# Designing a minibinder against a bacterial hibernation factor

How can a helical protein grip a surface where a small greasy patch lies among charged side chains? That is the problem posed by this site on bacterial ribosome hibernation promoting factor. Its strands expose leucine, valine and isoleucine beside glutamates and an arginine, and a neighbouring helix is rich in lysine. Covering nonpolar groups is favorable, but polar groups stripped of water need new partners.

Target sequence: MLFTITGKHIDITEAIRKHAEERTSKLPKYYDNINQVEVIIDGSQSGNTSVEIIARGEHSKLFVVTETGEDAYRCIDLAVHKLERQLRRKKGKERDNKHTGGVEQNIKAEEHGNAGYL

Starting minibinder, 94 residues: QRRREEEERRRREQEERDQRRRQEISARMFAVIDEADGGGDDEEVGRAASERYEEYTEMRRRDASVDDEERFAREFVRAVRRAIRESARRARRQ

Predicted structure:
């Protein structure tokens, strides 16, 4: 799995790099076709850090999540967790591709909760 | 002296507005990417989103203007939604 991390208007310390790499290294456990992960940390907004994680797999699969907050480490953790949920959902759909889906419906309302910005 | 400080304040306010616009742009693109994932495993849908998002990442790396990002995002949303509709049409024929 290829890992890259980019900072915009923020220094990427070795500690942040190691944290992001370690947290994202487990993503293939949830979707084994993941071959590339890119983390973008943007410090442009004073007092607020934005973390974007882009995961790519075979067959042009694309997964993107973002988290914003004051603490980059927490944003990375939350973004990875959100991405793991997306990957688990995708893997479950592929396994149930015989139209036996709808096995278990988790409450997912908060995962689409960007309503404050829309 | 005071004029210079006022100009710097206007610049910060513009940057803050641009940042809010970028957040709105990202939210729209992410919603469409989520729509694409919910539409099944169609490779043409995946390619439409993945290839274009790579272009978006590169343009942000080159510090593209927020106006350029917004223009790109509109094209991104249209292209991906078109791919989703085409995928749905193909599925009905099968």
């Amino acid at each position: 799995m290829l890992f890259t991390i980019t900072g915009k208007h923020i220094d990427i310390t070795e500690a942040i790099r190691k944290h992001a790499e370690e947290r994202t290294s487990k993503l293939p456990k949830y979707y084994d076709n993941i071959n590339q992960v890119e983390v973008i940390i943007d410090g442009s907004q004073s007092g607020n850090t934005s973390v974007e994680i882009i995961a790519r797999g075979e067959h042009s699969k694309l997964f993107v999540v973002t988290e914003t907050g004051e603490d980059a480490y927490r944003c990375i953790d939350l973004a990875v967790h959100k991405l793991e949920r997306q990957l688990r959902r995708k893997k479950g759909k592929e396994r149930d591709n015989k139209h036996t889906g709808g096995v278990e419906q988790n409450i997912k309302a908060e995962e689409h909760g960007n309503a404050g910005y829309l | 002296q005071r004029r210079r400080e006022e100009e710097e304040r206007r610049r910060r306010e513009q940057e803050e507005r641009d940042q809010r616009r970028r957040q709105e742009i990202s939210a729209r693109m992410f919603a469409v990417i989520d729509e694409a994932d919910g539409g099944g495993d169609d490779e043409e849908v995946g390619r439409a989103a993945s290839e274009r998002y790579e272009e978006y990442t590169e343009m942000r790396r080159r510090d593209a203007s927020v106006d350029d990002e917004e223009r790109f995002a509109r094209e991104f949303v249209r292209a991906v939604r078109r791919a989703i509709r085409e995928s749905a049409r193909r599925a009905r024929r099968q």

All structures and binding effects here are predicted by computation, not measured in a laboratory. Each round mutates the template, meaning the best design so far, and is compared with it.

## 1. What does R47P + R61K do in the binder's second helix?

Result: The variant is expected to be a much weaker binder, and the template stays. The binder's Arg47 only grazes the target's Ser60, while its Arg61 forms a salt bridge with the target's Glu38. After the mutations, no reliable bound arrangement emerges. Proline may disrupt the helix, and the shorter lysine may pair less well, but their effects cannot be separated.

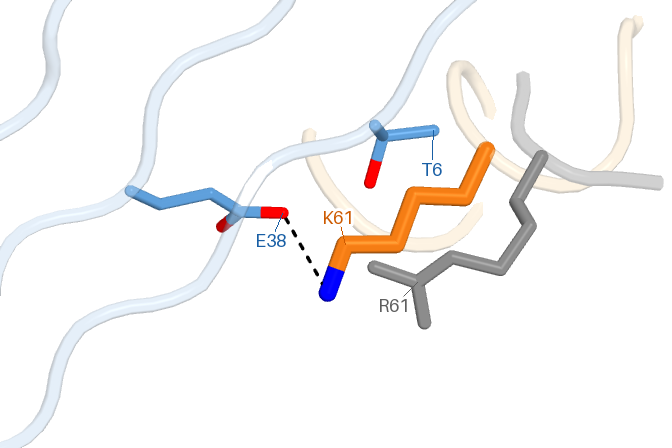
R61K near the target's Thr6 and Glu38, with the old side chain gray, the new one orange and target residues blue. Only one of the repeated predictions is pictured each time, with dashes for its possible hydrogen bonds; the description keeps to bonds found in a majority of the models.

## 2. How does Y53H, midway along the second helix, fare?

Result: This too is expected to be a far weaker binder, and it is dropped. The binder's Tyr53 hydrogen-bonds to the target's Glu52 and lies against that residue, Ile54, Leu62 and Val64. With histidine, the complex cannot be placed with confidence. The smaller, more polar ring probably cannot both cover the greasy patch and reach the glutamate.

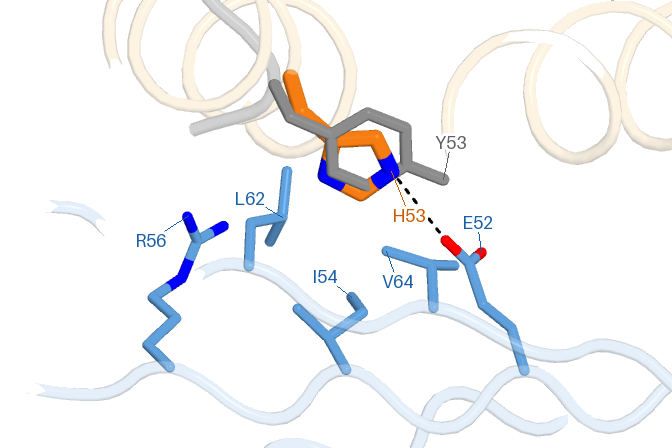
Y53H with the target's Glu52, Ile54, Arg56, Leu62 and Val64.

## 3. What follows from F30A in the first helix?

Result: The mutant is expected to be a stronger binder and becomes the template. The binder's Phe30 rests on the target's Val64 and Thr66, whereas alanine touches only Val64.

The binder shifts. Its Gln19 gains a hydrogen bond to the target's Ser44, its Asp37 a salt bridge to the target's Lys93, and its Gly38 a backbone hydrogen bond with the target's Leu62. The binder's Asp41 loses its pairing with the target's Lys61. The bulky, rigid ring may have kept the helix from settling against the strands.

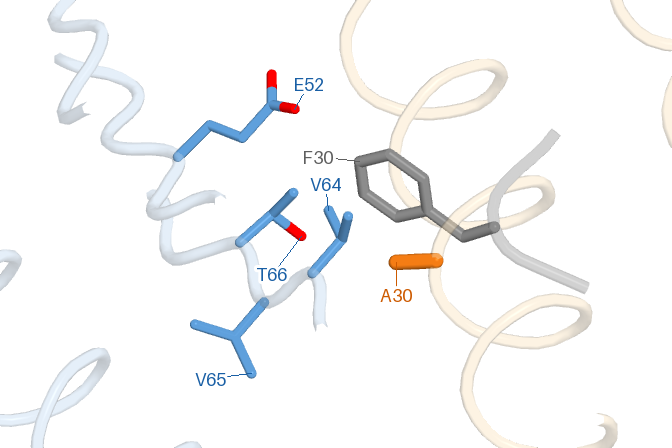
F30A with the target's Glu52, Val64, Val65 and Thr66.

## 4. What is the effect of G46Y, early in the second helix?

Result: A weaker binder is expected, so glycine stays. The binder's Gly46 just brushes the target's Ser60. Tyrosine presses against the target's Ser60, Lys61, Leu62 and Lys90, and hydrogen-bonds to Lys90.

However, the binder moves, and its Gln19, Gly38 and Gly40 lose their hydrogen bonds to the target's Ser44, Leu62 and Lys90, respectively. The long side chain seems to win local contact at the expense of the wider fit.

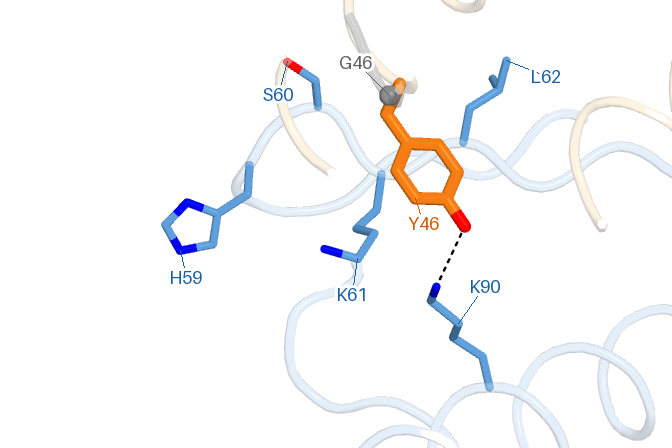
G46Y with the target's His59, Ser60, Lys61, Leu62 and Lys90.

## 5. How does the loop after the first helix respond to D41Y?

Result: The design is expected to be a much weaker binder and is set aside. The binder's Asp41 forms a salt bridge with the target's Lys90, while tyrosine finds no lasting partner.

As the binder shifts, its Gly38 and Gly40 lose backbone bonds to the target's Leu62 and Lys90, and its Asp37 loses the salt bridge to the target's Lys93. New contacts with those lysines, from the binder's Asp37 and Gly38, do not compensate. The aspartate's charge probably anchors this loop.

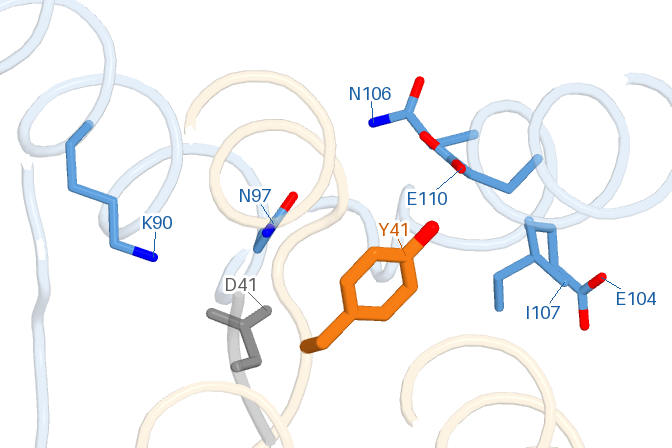
D41Y with target residues including Lys90, Asn97 and Glu104.

## 6. What does A27K bring to the first helix?

Result: Predicted binding is about the same, and the template is kept. Both alanine and lysine at binder position 27 only skim the target's Thr66, so the added charge has no evident partner.

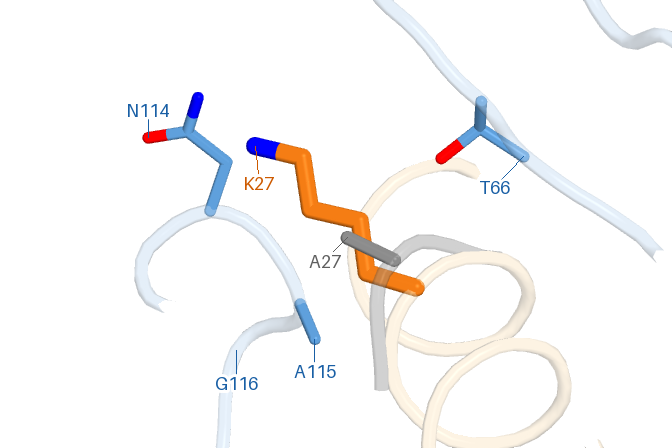
A27K with the target's Thr66, Asn114, Ala115 and Gly116.

## 7. What happens with Q19W, earlier in the same helix?

Result: This variant is expected to be a stronger binder and takes over as the template. The binder's Gln19 touches and hydrogen-bonds to the target's Ser44. Tryptophan instead lies against the target's Gln45, Asn48 and Thr68, and the binder's Gln23 gains a hydrogen bond to the target's Ser50.

These neighbours are polar but uncharged, and a broad ring can rest on their carbon atoms and flat amides. That coverage, with the new bond, plausibly outweighs the bond given up.

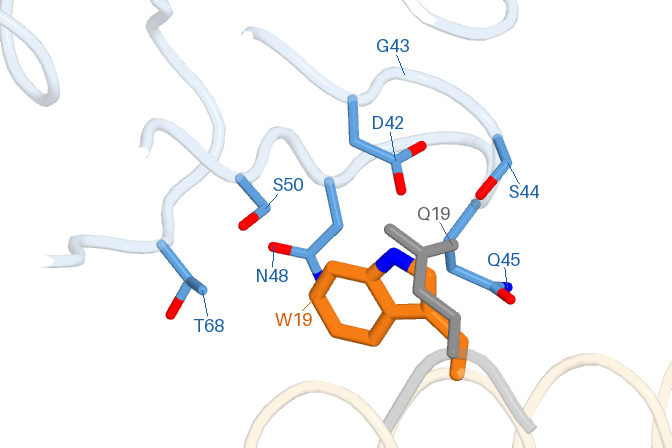
Q19W with target residues including Ser44, Gln45, Asn48 and Thr68.

## 8. What does A91N do in the third helix?

Result: No real change in binding is expected, and alanine stays. Neither residue at binder position 91 keeps contact with the target, leaving the new amide without a partner there.

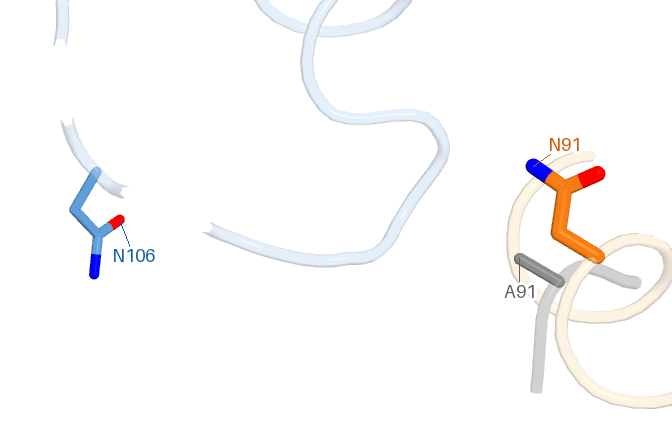
A91N with the target's Asn106.

## 9. How does Q94S, at the binder's C-terminus, compare?

Result: The mutant is expected to bind about as well as the template and is not adopted. Neither glutamine nor the shorter serine engages the target consistently.

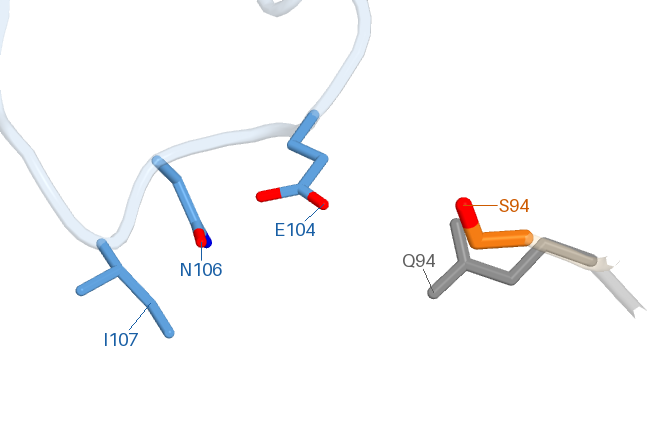
Q94S with the target's Glu104, Asn106 and Ile107.

## 10. What about Q94F at the same position?

Result: Predicted binding again holds level, so glutamine remains. Phenylalanine also makes no persistent contact. A hydrophobic ring offers little unless there is a surface for it to cover.

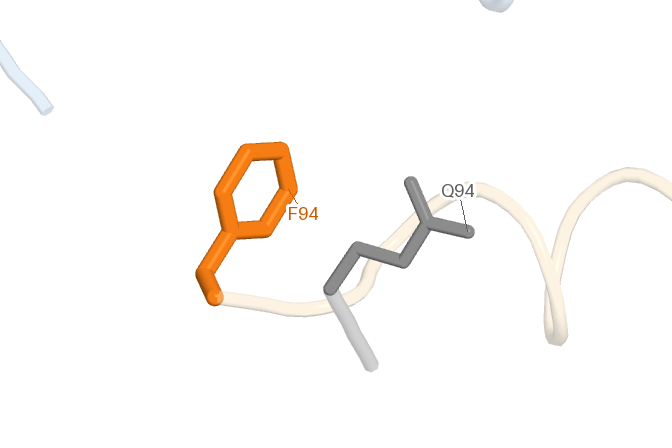
Q94F, with the old binder laid onto the new pose and no target residue near enough to draw.

## 11. What does D37N + G39A do at the end of the first helix?

Result: The pair is expected to give a stronger binder, and both mutations enter the template. The binder's Asp37 forms a salt bridge with the target's Lys93. Asparagine instead hydrogen-bonds to the backbone of the target's Leu62 and touches Phe63, while its own backbone bonds to the target's Lys90. The binder's Gly38 switches its backbone bond from the target's Leu62 to Lys93, and the binder's Ser50 now meets the target's Leu62.

Unlike a carboxylate, an amide can donate a hydrogen bond, which may suit this strand edge. Binder position 39 has no stable contact before or after, though alanine could steady the helix. Neither mutation is tested alone, so neither can take the credit.

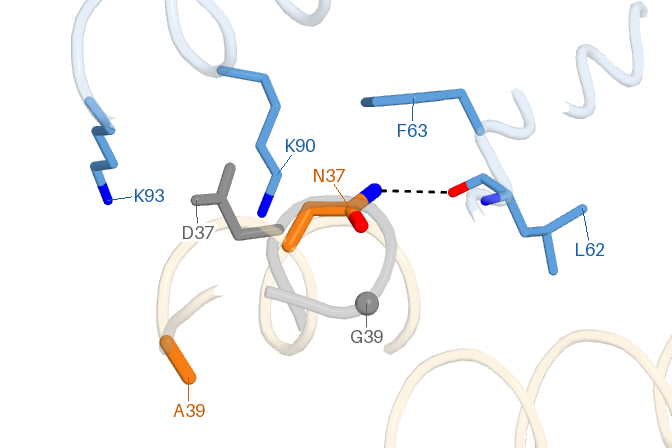
D37N + G39A with the target's Leu62, Phe63, Lys90 and Lys93.

## 12. What comes of D67E in the third helix?

Result: The variant is expected to be an equivalent binder and is not kept. The mutation lengthens the side chain without altering its charge, and neither form holds on to the target.

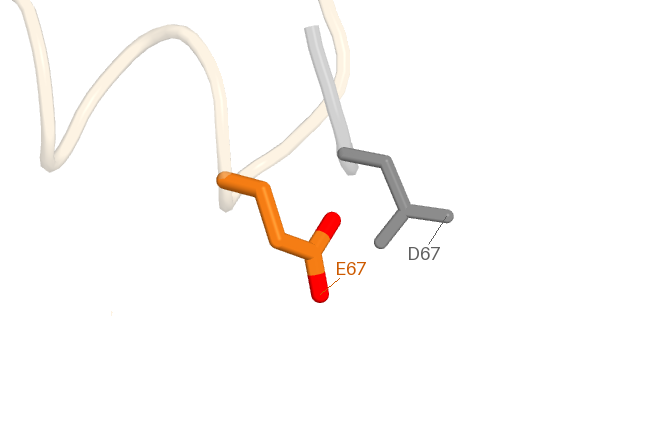
D67E, with no target residue near enough to draw.

## 13. How does G38A + R47Q, spanning the first and second helices, fare?

Result: Binding is expected to be much the same, and the template stands. The binder's Gly38 bonds through its backbone to the target's Lys93, which alanine merely grazes. Glutamine at binder position 47 sits more closely against the target's Ser60 than arginine does. These changes may cancel, or both may be minor.

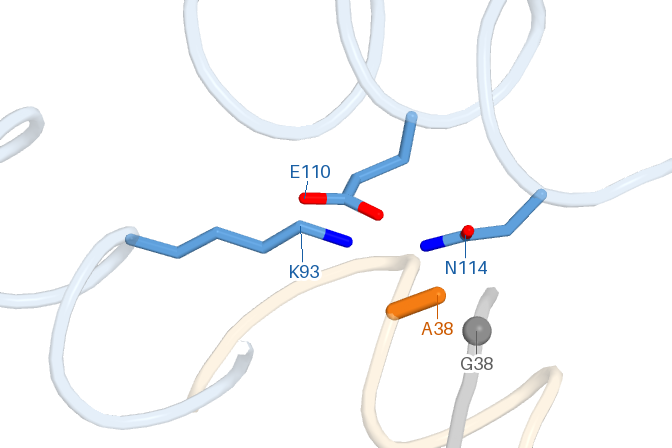
G38A with the target's Lys93, Glu110 and Asn114.

## 14. What does G46H do in the second helix?

Result: The design is expected to be neither a stronger nor a weaker binder, so glycine is retained. Histidine turns a glancing touch on the target's Ser60 into closer contact with Ser60 and Lys61. Smaller than the tyrosine tried on an earlier template, it seems to fit without displacing the binder, yet brings no advantage.

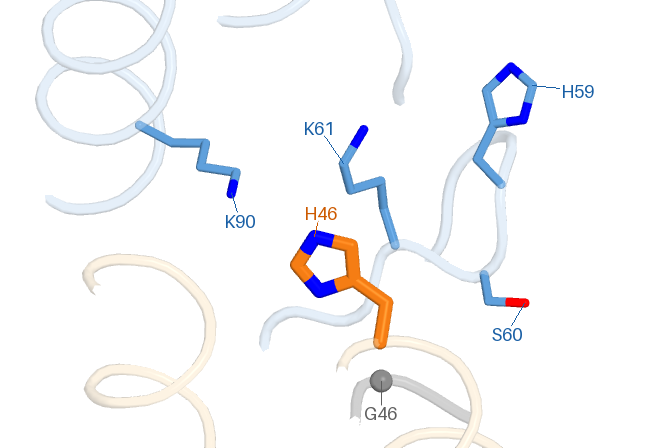
G46H with the target's His59, Ser60, Lys61 and Lys90.

## 15. What is the effect of S50Y, one turn further along?

Result: A comparable binder is expected, and serine stays. The binder's Ser50 hydrogen-bonds to the target's Arg56 and touches Leu62. Tyrosine bonds to Arg56 through its backbone and leans on the target's Arg56, Ser60 and Lys61. The binder's Trp19 also reaches the target's Thr49. This looks like an even exchange of contacts.

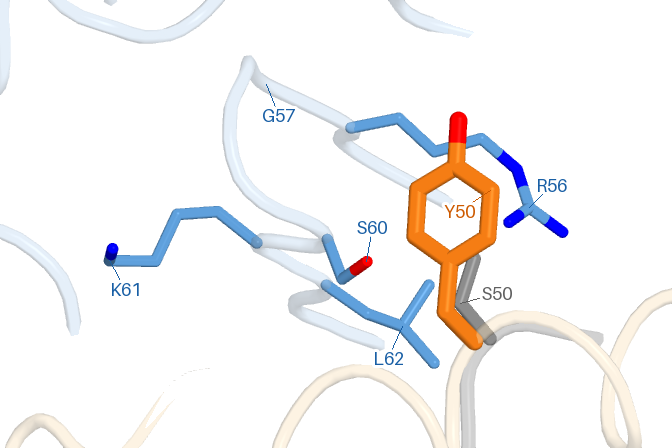
S50Y with target residues including Arg56, Ser60, Lys61 and Leu62.

## 16. How does the end of the first helix respond to G38E?

Result: Predicted binding is essentially unchanged, and the mutation is not carried forward. Glutamate keeps glycine's backbone bond to the target's Lys93 and adds salt bridges to the target's Arg89 and Lys93. The binder's Gln23 also meets the target's Thr68. These contacts do not explain the flat outcome, although salt bridges exposed to water often contribute little.

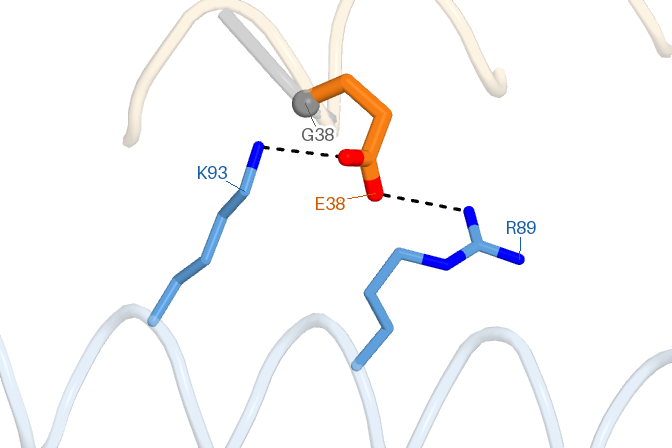
G38E with the target's Arg89 and Lys93.

## 17. What does A30Q do in the first helix?

Result: The mutant is expected to bind about as strongly as the template, which stays. Glutamine keeps alanine's contact with the target's Val64, reaches Val65 and hydrogen-bonds to Thr66. The binder's Ser50 gains a backbone bond to the target's Arg56, but its Gln23 and Asp34 lose their contacts with the target's Ser50 and Gln86. A slender, flexible side chain apparently fits where phenylalanine is less suitable, with gains and losses in balance.

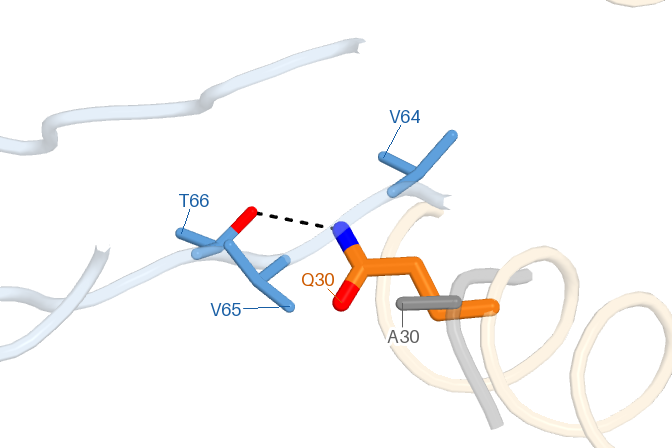
A30Q with the target's Val64, Val65 and Thr66.

## Which design comes out best?

The template from round 11, carrying Q19W + F30A + D37N + G39A, is expected to be a much stronger binder than the starting design, and its interface is modelled with confidence.

Final sequence: QRRREEEERRRREQEERDWRRRQEISARMAAVIDEANGAGDDEEVGRAASERYEEYTEMRRRDASVDDEERFAREFVRAVRRAIRESARRARRQ

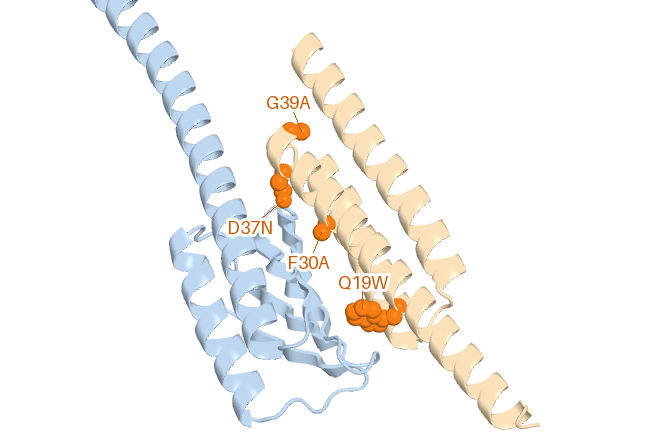
The final complex, with the target pale blue, the binder pale orange and side chains that differ from the start as orange spheres.

## What does this target want from a binder?

At the centre, the predictions favor tyrosine at binder position 53, covering the target's Ile54, Leu62 and Val64 while bonding to Glu52. The binder's Ile33 and Ala30 share that patch, and position 30 does better with alanine or glutamine than with phenylalanine. Position 19 favors tryptophan's broad ring against the target's Gln45, Asn48 and Thr68.

Near the target's basic helix, the predictions favor aspartate at binder position 41, paired with the target's Lys90 despite the like charge of the nearby Glu94. They also favor the binder's Asn37, bonded to the strand edge, in combination with Ala39. Further salt bridges link the binder's Asp34, Glu54, Arg60, Arg61 and Asp63 to the target's Arg89, Arg56, Glu52, Glu38 and Lys8, respectively, though none is tested alone.

The predictions argue against histidine at binder position 53, tyrosine at 41 or 46, and R47P + R61K together. The substitutions tried at 27, 67, 91 and 94 make little difference. Extra contacts alone do not improve predicted binding here: a side chain also has to let the rest of the binder sit well.